Scientist: The target is a metalloregulator ArsR/SmtB family transcription factor from Bacillota: MELIQMLKALGDDTRLRIINILSHGDLCVCEIEVVLGISQSNASRHLNKLMNAKLVTYYKEAKYVYYKINEETINKHNFLKEIIEKELCNIDNLNNDYENLKKFKNDGMCCESIEKYKNNKTTQDKENSQ

The starting nanobody, numbered sequentially rather than by an antibody scheme, is: QVQLVESGGGLVQAGGSLRLSCAASGSNFSIARMGWYRQAPGKQRELVAAISRFGALDYADSVKGRFTLSRDNAKNTVYLQMNSLKPEDTAVYYCNVEARRAYWGQGTQVTVSS

The predicted pose of the binder on its target:
Amino acid sequence: MELIQMLKALGDDTRLRIINILSHGDLCVCEIEVVLGISQSNASRHLNKLMNAKLVTYYKEAKYVYYKINEETINKHNFLKEIIEKELCNIDNLNNDYENLKKFKNDGMCCESIEKYKNNKTTQDKENSQ
Amino acid sequence: QVQLVESGGGLVQAGGSLRLSCAASGSNFSIARMGWYRQAPGKQRELVAAISRFGALDYADSVKGRFTLSRDNAKNTVYLQMNSLKPEDTAVYYCNVEARRAYWGQGTQVTVSS
């Protein structure tokens, strides 16, 4: 039963994209949105499914929730290690996501910088409307 | 914050061995990948070896068969065993940790004399 739940959770394009970028480090939902180009509601829905399958977990730090690969689950199941470490890197669109993630991190972007950008844009939009 | 403690560099004659270690502390978050880069004077920093939290290894071609990287996940520590050292291995070796951000050590000098 647990194995079937994991396989069902992995059987989705978006959830594989999320697993792939989380395999390279913990991210908040805003970072997942930016790197993958998906909405917050879309990212949150898929993160919930991955958490229910025990593939992803989370923690809070300051005002942000960070999502991470559930290392305990991955270490219990060698096929998950093979997927994460050997299979995902052979998929072109997931390699594109990893390149985008590297660029995102090299530009110094983080949960706080994304939040500040959104707040400044909202304030500018209000000031420009007539 | 992540603190990196590097050790093990120094001067060695060609054909000799050195062992580098790097311990990461102060982390509440996943450390996805740890390893070593090196930089010789006037050259760009290059990957030497890296290992993921699940054991995947990546070595530069120039060190394969001579260098061995291992990781102790419980201690968040990596060890680089460098055997059959050559003068062209002379460089500053930097510990690198990939987590929510990339973290770099201060570097340790490795000098291989002929």

Colleague: Every structure and binding outcome here is computed, and none has been measured.

Scientist: Suppose the first step introduces N28G/A102D. What happens to binding?

Colleague: Predicted binding increases, so this becomes the running best. Binder position 28, in CDR1, only grazes target Y59 before and after. In CDR3, D102 brings a negative charge near target K105, where alanine had no stable contact, and binder E98 gains a hydrogen bond to target Y98. Charge attraction may help, but neither substitution can be credited alone.

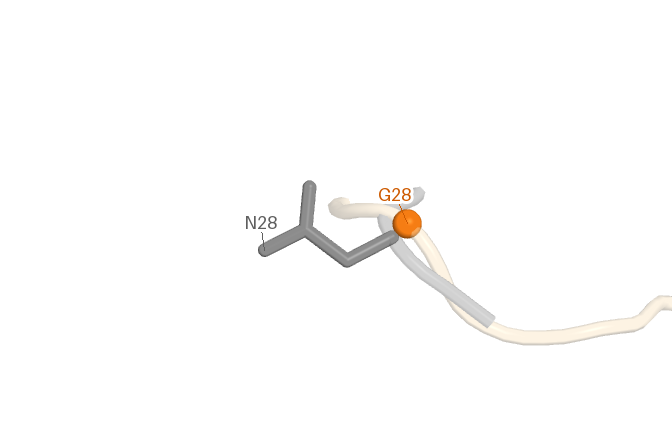
N28G is shown with the old side chain gray and the new one orange; target residues, blue in close-ups, are too distant to appear. Here and below, any dashes link polar atoms that lie close in one sampled model; the text goes by what most predictions agree on, which may be fewer bonds.

Scientist: Evaluate S30T: better binder, worse binder, or equivalent?

Colleague: A worse binder, as modelled, so serine stays. Threonine keeps both the backbone and side-chain hydrogen bonds to target D26 and adds one to target K68, while binder F54 loses contact with target I84. These small shifts don't clearly explain the decline.

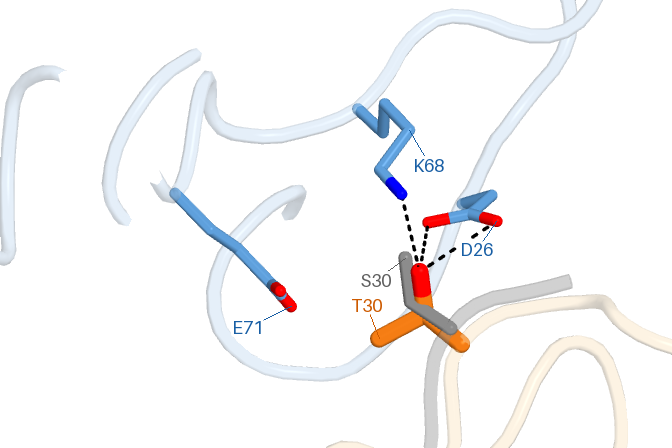
S30T is shown with target D26, K68 and E71.

Scientist: True or false: R100D binds less tightly than the running best.

Colleague: True, it is predicted to bind far less tightly. Binder R100, in CDR3, rests against target D26 and Y66 and forms a salt bridge with target E61. With aspartate, no reliable binding arrangement emerges. A short, negative side chain probably cannot span that gap and is repelled by the acidic patch.

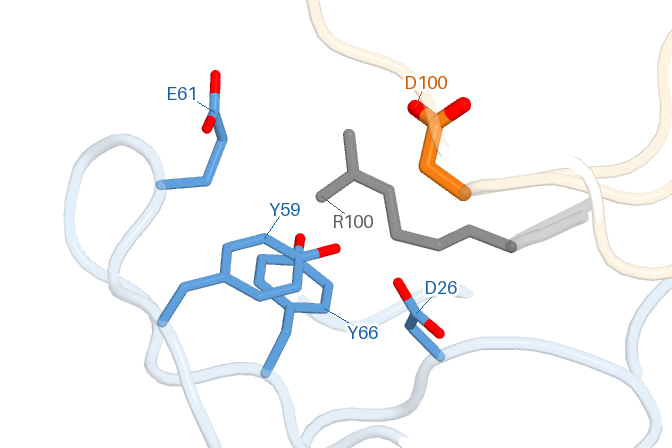
R100D is shown with target D26, Y59, E61 and Y66.

Scientist: What happens if I introduce F54L/R101G?

Colleague: Predicted binding decreases sharply. Binder F54, in CDR2, lies against target I69, E71, I74, N75, I84 and E85; leucine reaches only E71, I74 and E85. Binder position 101 has only glancing contacts either way. Binder R53 gains a salt bridge to target D26, but nears the positive target K68 and loses its bonds to the backbone of target L22 and S23. Binder S30 also loses its backbone bond to D26. Reduced packing is a plausible cause, though the glycine could contribute.

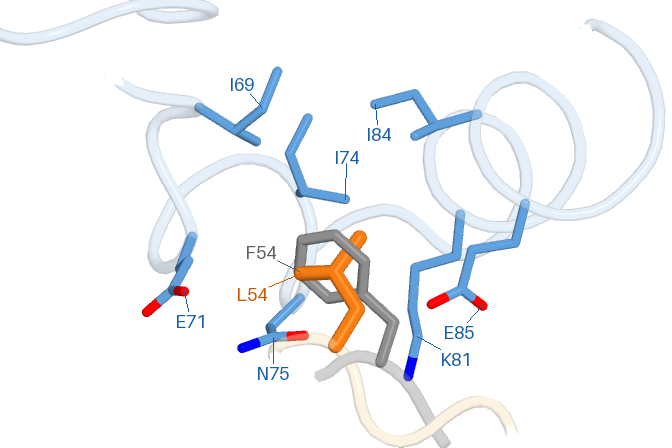
F54L is shown with target I69, E71, I74, N75, K81, I84 and E85.

Scientist: Is R33Y/E98W better, worse, or equivalent?

Colleague: Far worse in the prediction, which cannot place the nanobody with confidence. Binder R33 had no stable target contact, whereas binder E98 hydrogen-bonded to target Y98. Losing that bond or adding bulky rings could be responsible; this step cannot separate the two substitutions.

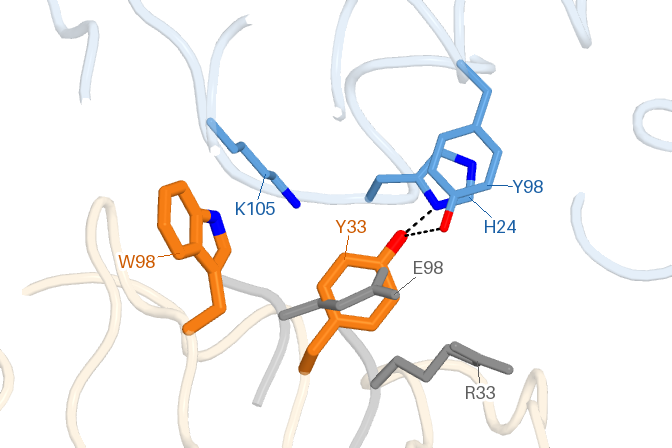
R33Y/E98W is shown with target H24, Y98 and K105.

Scientist: True or false: A99F weakens binding.

Colleague: True, computed binding is much weaker. Binder A99, in CDR3, hydrogen-bonds through its backbone to target K105. Phenylalanine loses that bond and merely brushes target H24, G25, D26, Y59 and K105. Binder R100 gains a bond to target Y59, but binder S30 loses its backbone bond to D26, and binder R53 its bond to target S23. The ring probably pushes the loops out of position.

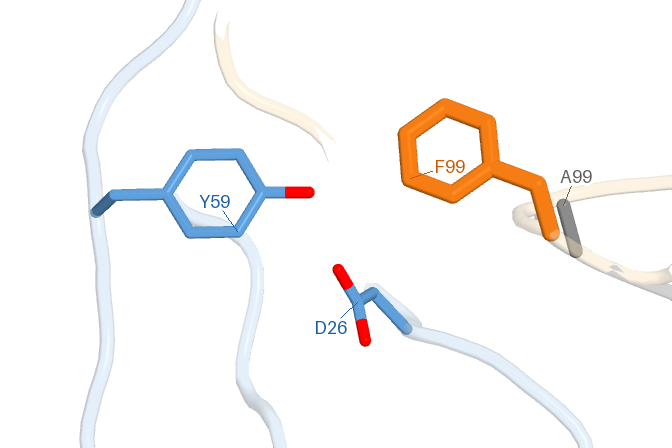
A99F is shown with target D26 and Y59.

Scientist: Suppose I introduce F54K. What happens?

Colleague: Binding is expected to fall steeply, and no dependable complex is found. The binder's phenylalanine covered a patch that includes target I69, I74 and I84. Lysine might seem suited to target E71 and E85 nearby, but a flexible, charged chain is probably a poor replacement for a ring against those isoleucines.

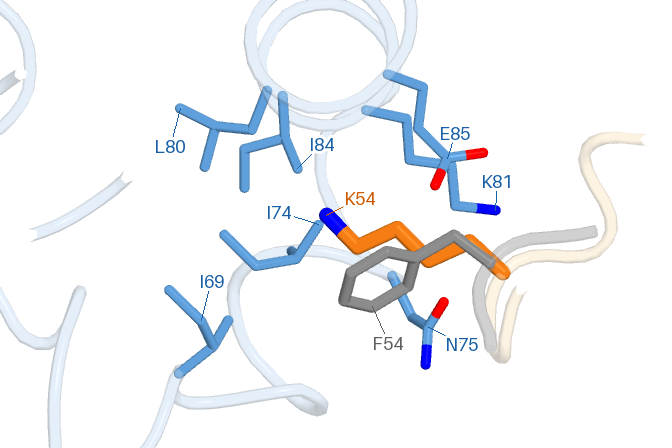
F54K is laid onto the earlier design's pose, with target I69, I74, N75, L80, K81, I84 and E85.

Scientist: Evaluate S52G against the running best.

Colleague: A better binder by prediction, and it is carried forward. Binder S52 hydrogen-bonded to target E85, which glycine hardly touches. Instead, the backbones of binder R53, F54 and G55 now bond to E85. Removing the side chain seems to let CDR2 cradle the carboxylate, outweighing the loss of R53's bonds to target L22 and S23 and of F54's contact with target I84.

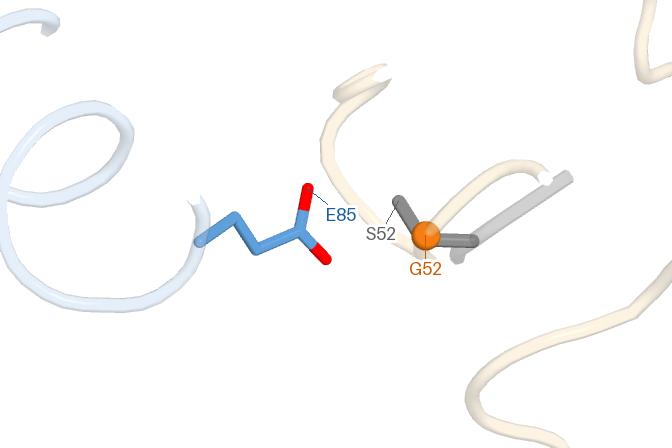
S52G is shown with target E85.

Scientist: True or false: E98W/D102A binds less tightly than the running best.

Colleague: True, by a wide predicted margin. In the running best, binder E98 packs against and hydrogen-bonds to target H24 and Y98, and binder D102 forms a salt bridge with target K105. Tryptophan bonds to H24's backbone and lies against H24 and target K102, but gives up Y98; alanine loses the bridge. Bonds from binder A99 to K105 and from binder R101 to target M109 also go, despite new ones to target K68 and Y59. Either substitution could be unsettling CDR3.

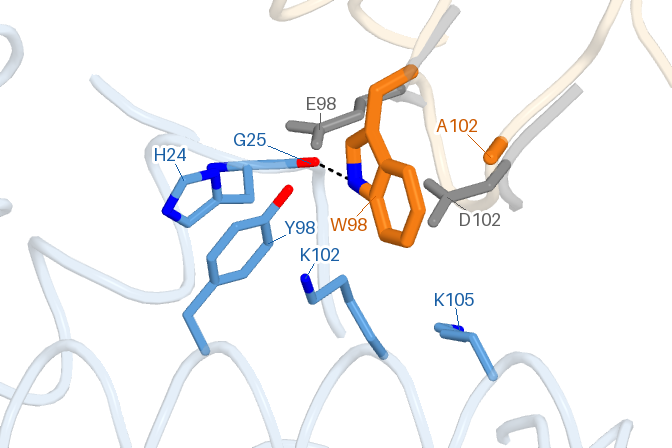
E98W/D102A is shown with target H24, G25, Y98, K102 and K105.

Scientist: What happens with E98W alone?

Colleague: Predicted binding drops greatly, with no trustworthy placement on the target. This substitution is therefore damaging without either earlier partner. Glutamate can accept hydrogen bonds from target H24 and Y98, while the bulky indole presumably cannot reproduce that arrangement.

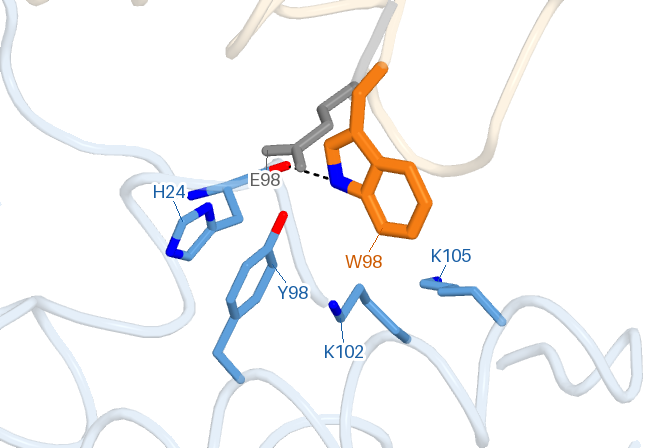
E98W is shown with target H24, Y98, K102 and K105.

Scientist: Evaluate G52S/D102A: better, worse, or equivalent?

Colleague: Worse, as modelled. Serine regains its bond to target E85, and binder R53 its bonds to target L22 and S23, but the backbone of binder residues 53 to 55 releases E85. Alanine removes the salt bridge to target K105. This fits the earlier preference for glycine, though the cost of D102A itself remains unresolved.

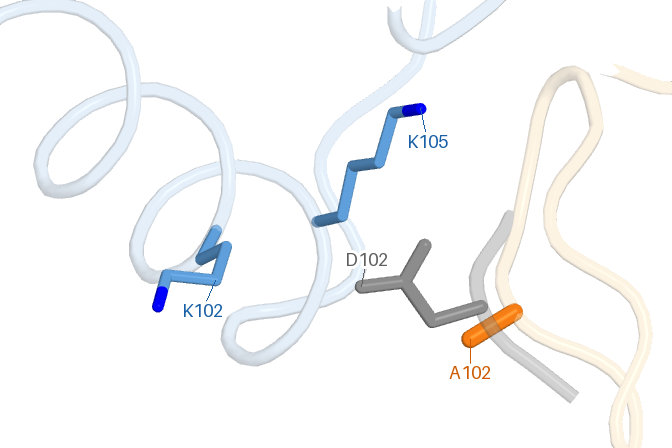
D102A is shown with target K102 and K105.

Scientist: True or false: A56V/R100K loosens binding.

Colleague: True, predicted binding is far weaker. Binder V56 keeps alanine's contacts with target E85 and K86 and adds target K81. Binder K100, however, only skims target K105, abandoning arginine's contacts with target D26, E61 and Y66. Binder S30 also loses its bonds to D26, and binder G55 its bond to E85. Positive charge alone may be insufficient at position 100, although valine could share the blame.

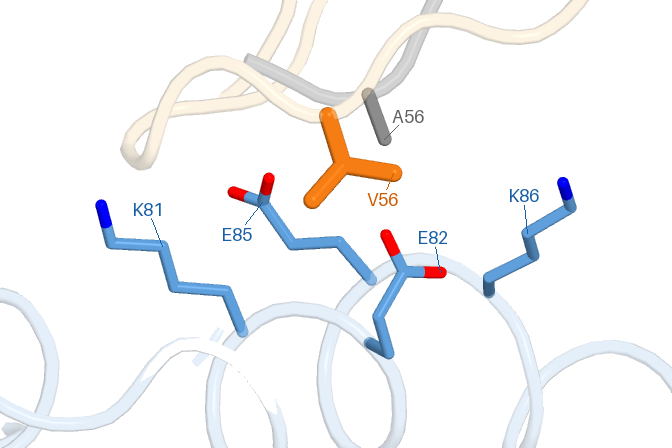
A56V is shown with target K81, E82, E85 and K86.

Scientist: Suppose I introduce R33W/R53Q. What happens to binding?

Colleague: Computed binding increases, and both substitutions join the running best. Binder R33 only grazed target Y98, whereas tryptophan settles against target H24 and E85. Binder Q53 trades arginine's salt bridge with target E71 for a hydrogen bond, keeping its packing there and its backbone bond to E85. The added aromatic surface may supply the gain, but neither change is isolated.

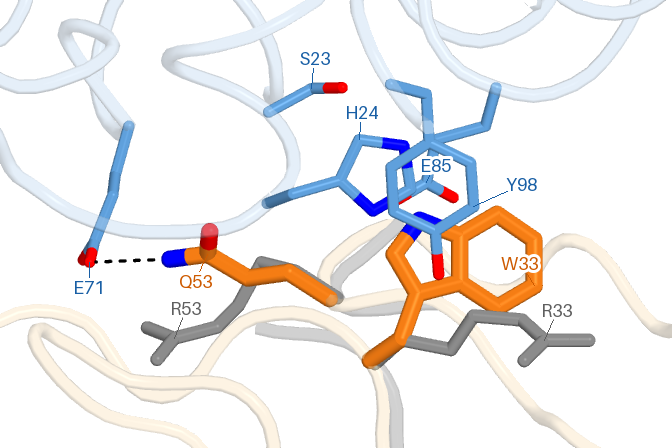
R33W/R53Q is shown with target S23, H24, E71, E85 and Y98.

Scientist: Does G52T make a better, worse, or equivalent binder?

Colleague: A far worse one by prediction, with no convincing bound arrangement. Binder G52 hardly contacts target E85 itself, but apparently leaves room for it to meet the CDR2 backbone. Branched threonine probably crowds that space, consistent with the milder disadvantage of serine.

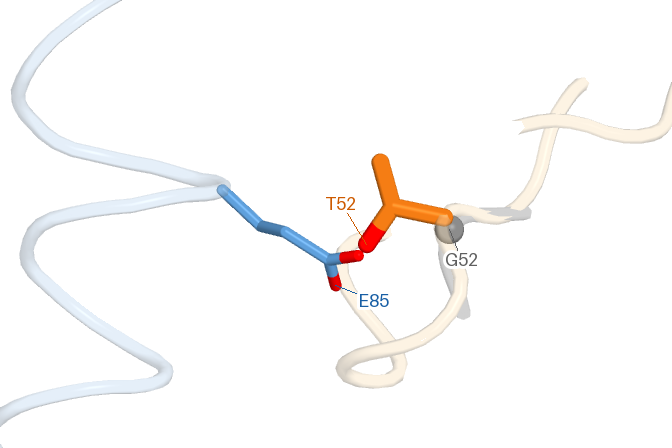
G52T is laid onto the earlier design's pose, with target E85.

Scientist: True or false: Q53K/E98T binds less tightly than the running best.

Colleague: True, it is expected to bind less tightly. Binder K53 restores a salt bridge to target E71 and keeps the backbone bond to target E85. Binder T98 only brushes target H24 and K105, losing glutamate's bonds and packing with target H24 and Y98. Threonine may be too short, although lysine's effect cannot be separated.

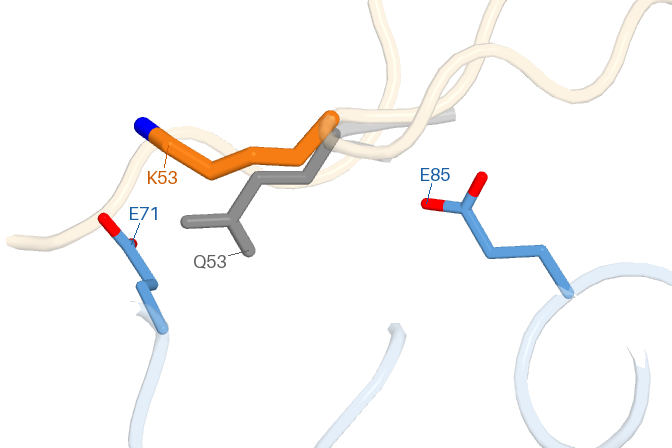
Q53K is shown with target E71 and E85.

Scientist: Which design is best overall?

Colleague: The one carrying N28G/R33W/S52G/R53Q/A102D, which has a confidently modelled interface and is predicted to bind far better than the start: QVQLVESGGGLVQAGGSLRLSCAASGSGFSIAWMGWYRQAPGKQRELVAAIGQFGALDYADSVKGRFTLSRDNAKNTVYLQMNSLKPEDTAVYYCNVEARRDYWGQGTQVTVSS

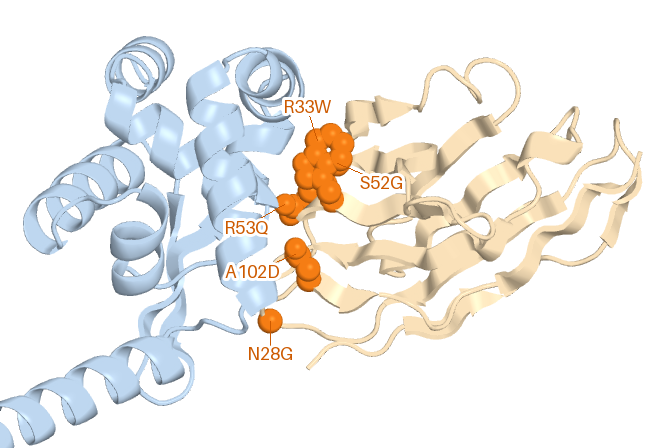
The final complex shows the target in pale blue and the binder in pale orange, with side chains that differ from the start as orange spheres.

Scientist: What does this target want from a binder?

Colleague: In CDR2, the predictions favor glycine at 52, with the backbone of residues 53 to 56 holding target E85, and phenylalanine at 54 against target I69 and I74. Neutral glutamine at 53 can serve target E71. In CDR1, they favor serine at 30 for target D26 and, alongside Q53, tryptophan at 33 against target H24 and E85.

In CDR3, they favor glutamate at 98 for target H24 and Y98, a small alanine at 99, and arginine at 100 for target D26, E61 and Y66. Aspartate at 102 pairs with target K105, though its separate value is uncertain. They disfavor added bulk at binder positions 52, 98 and 99, lysine at 54 and a negative charge at 100.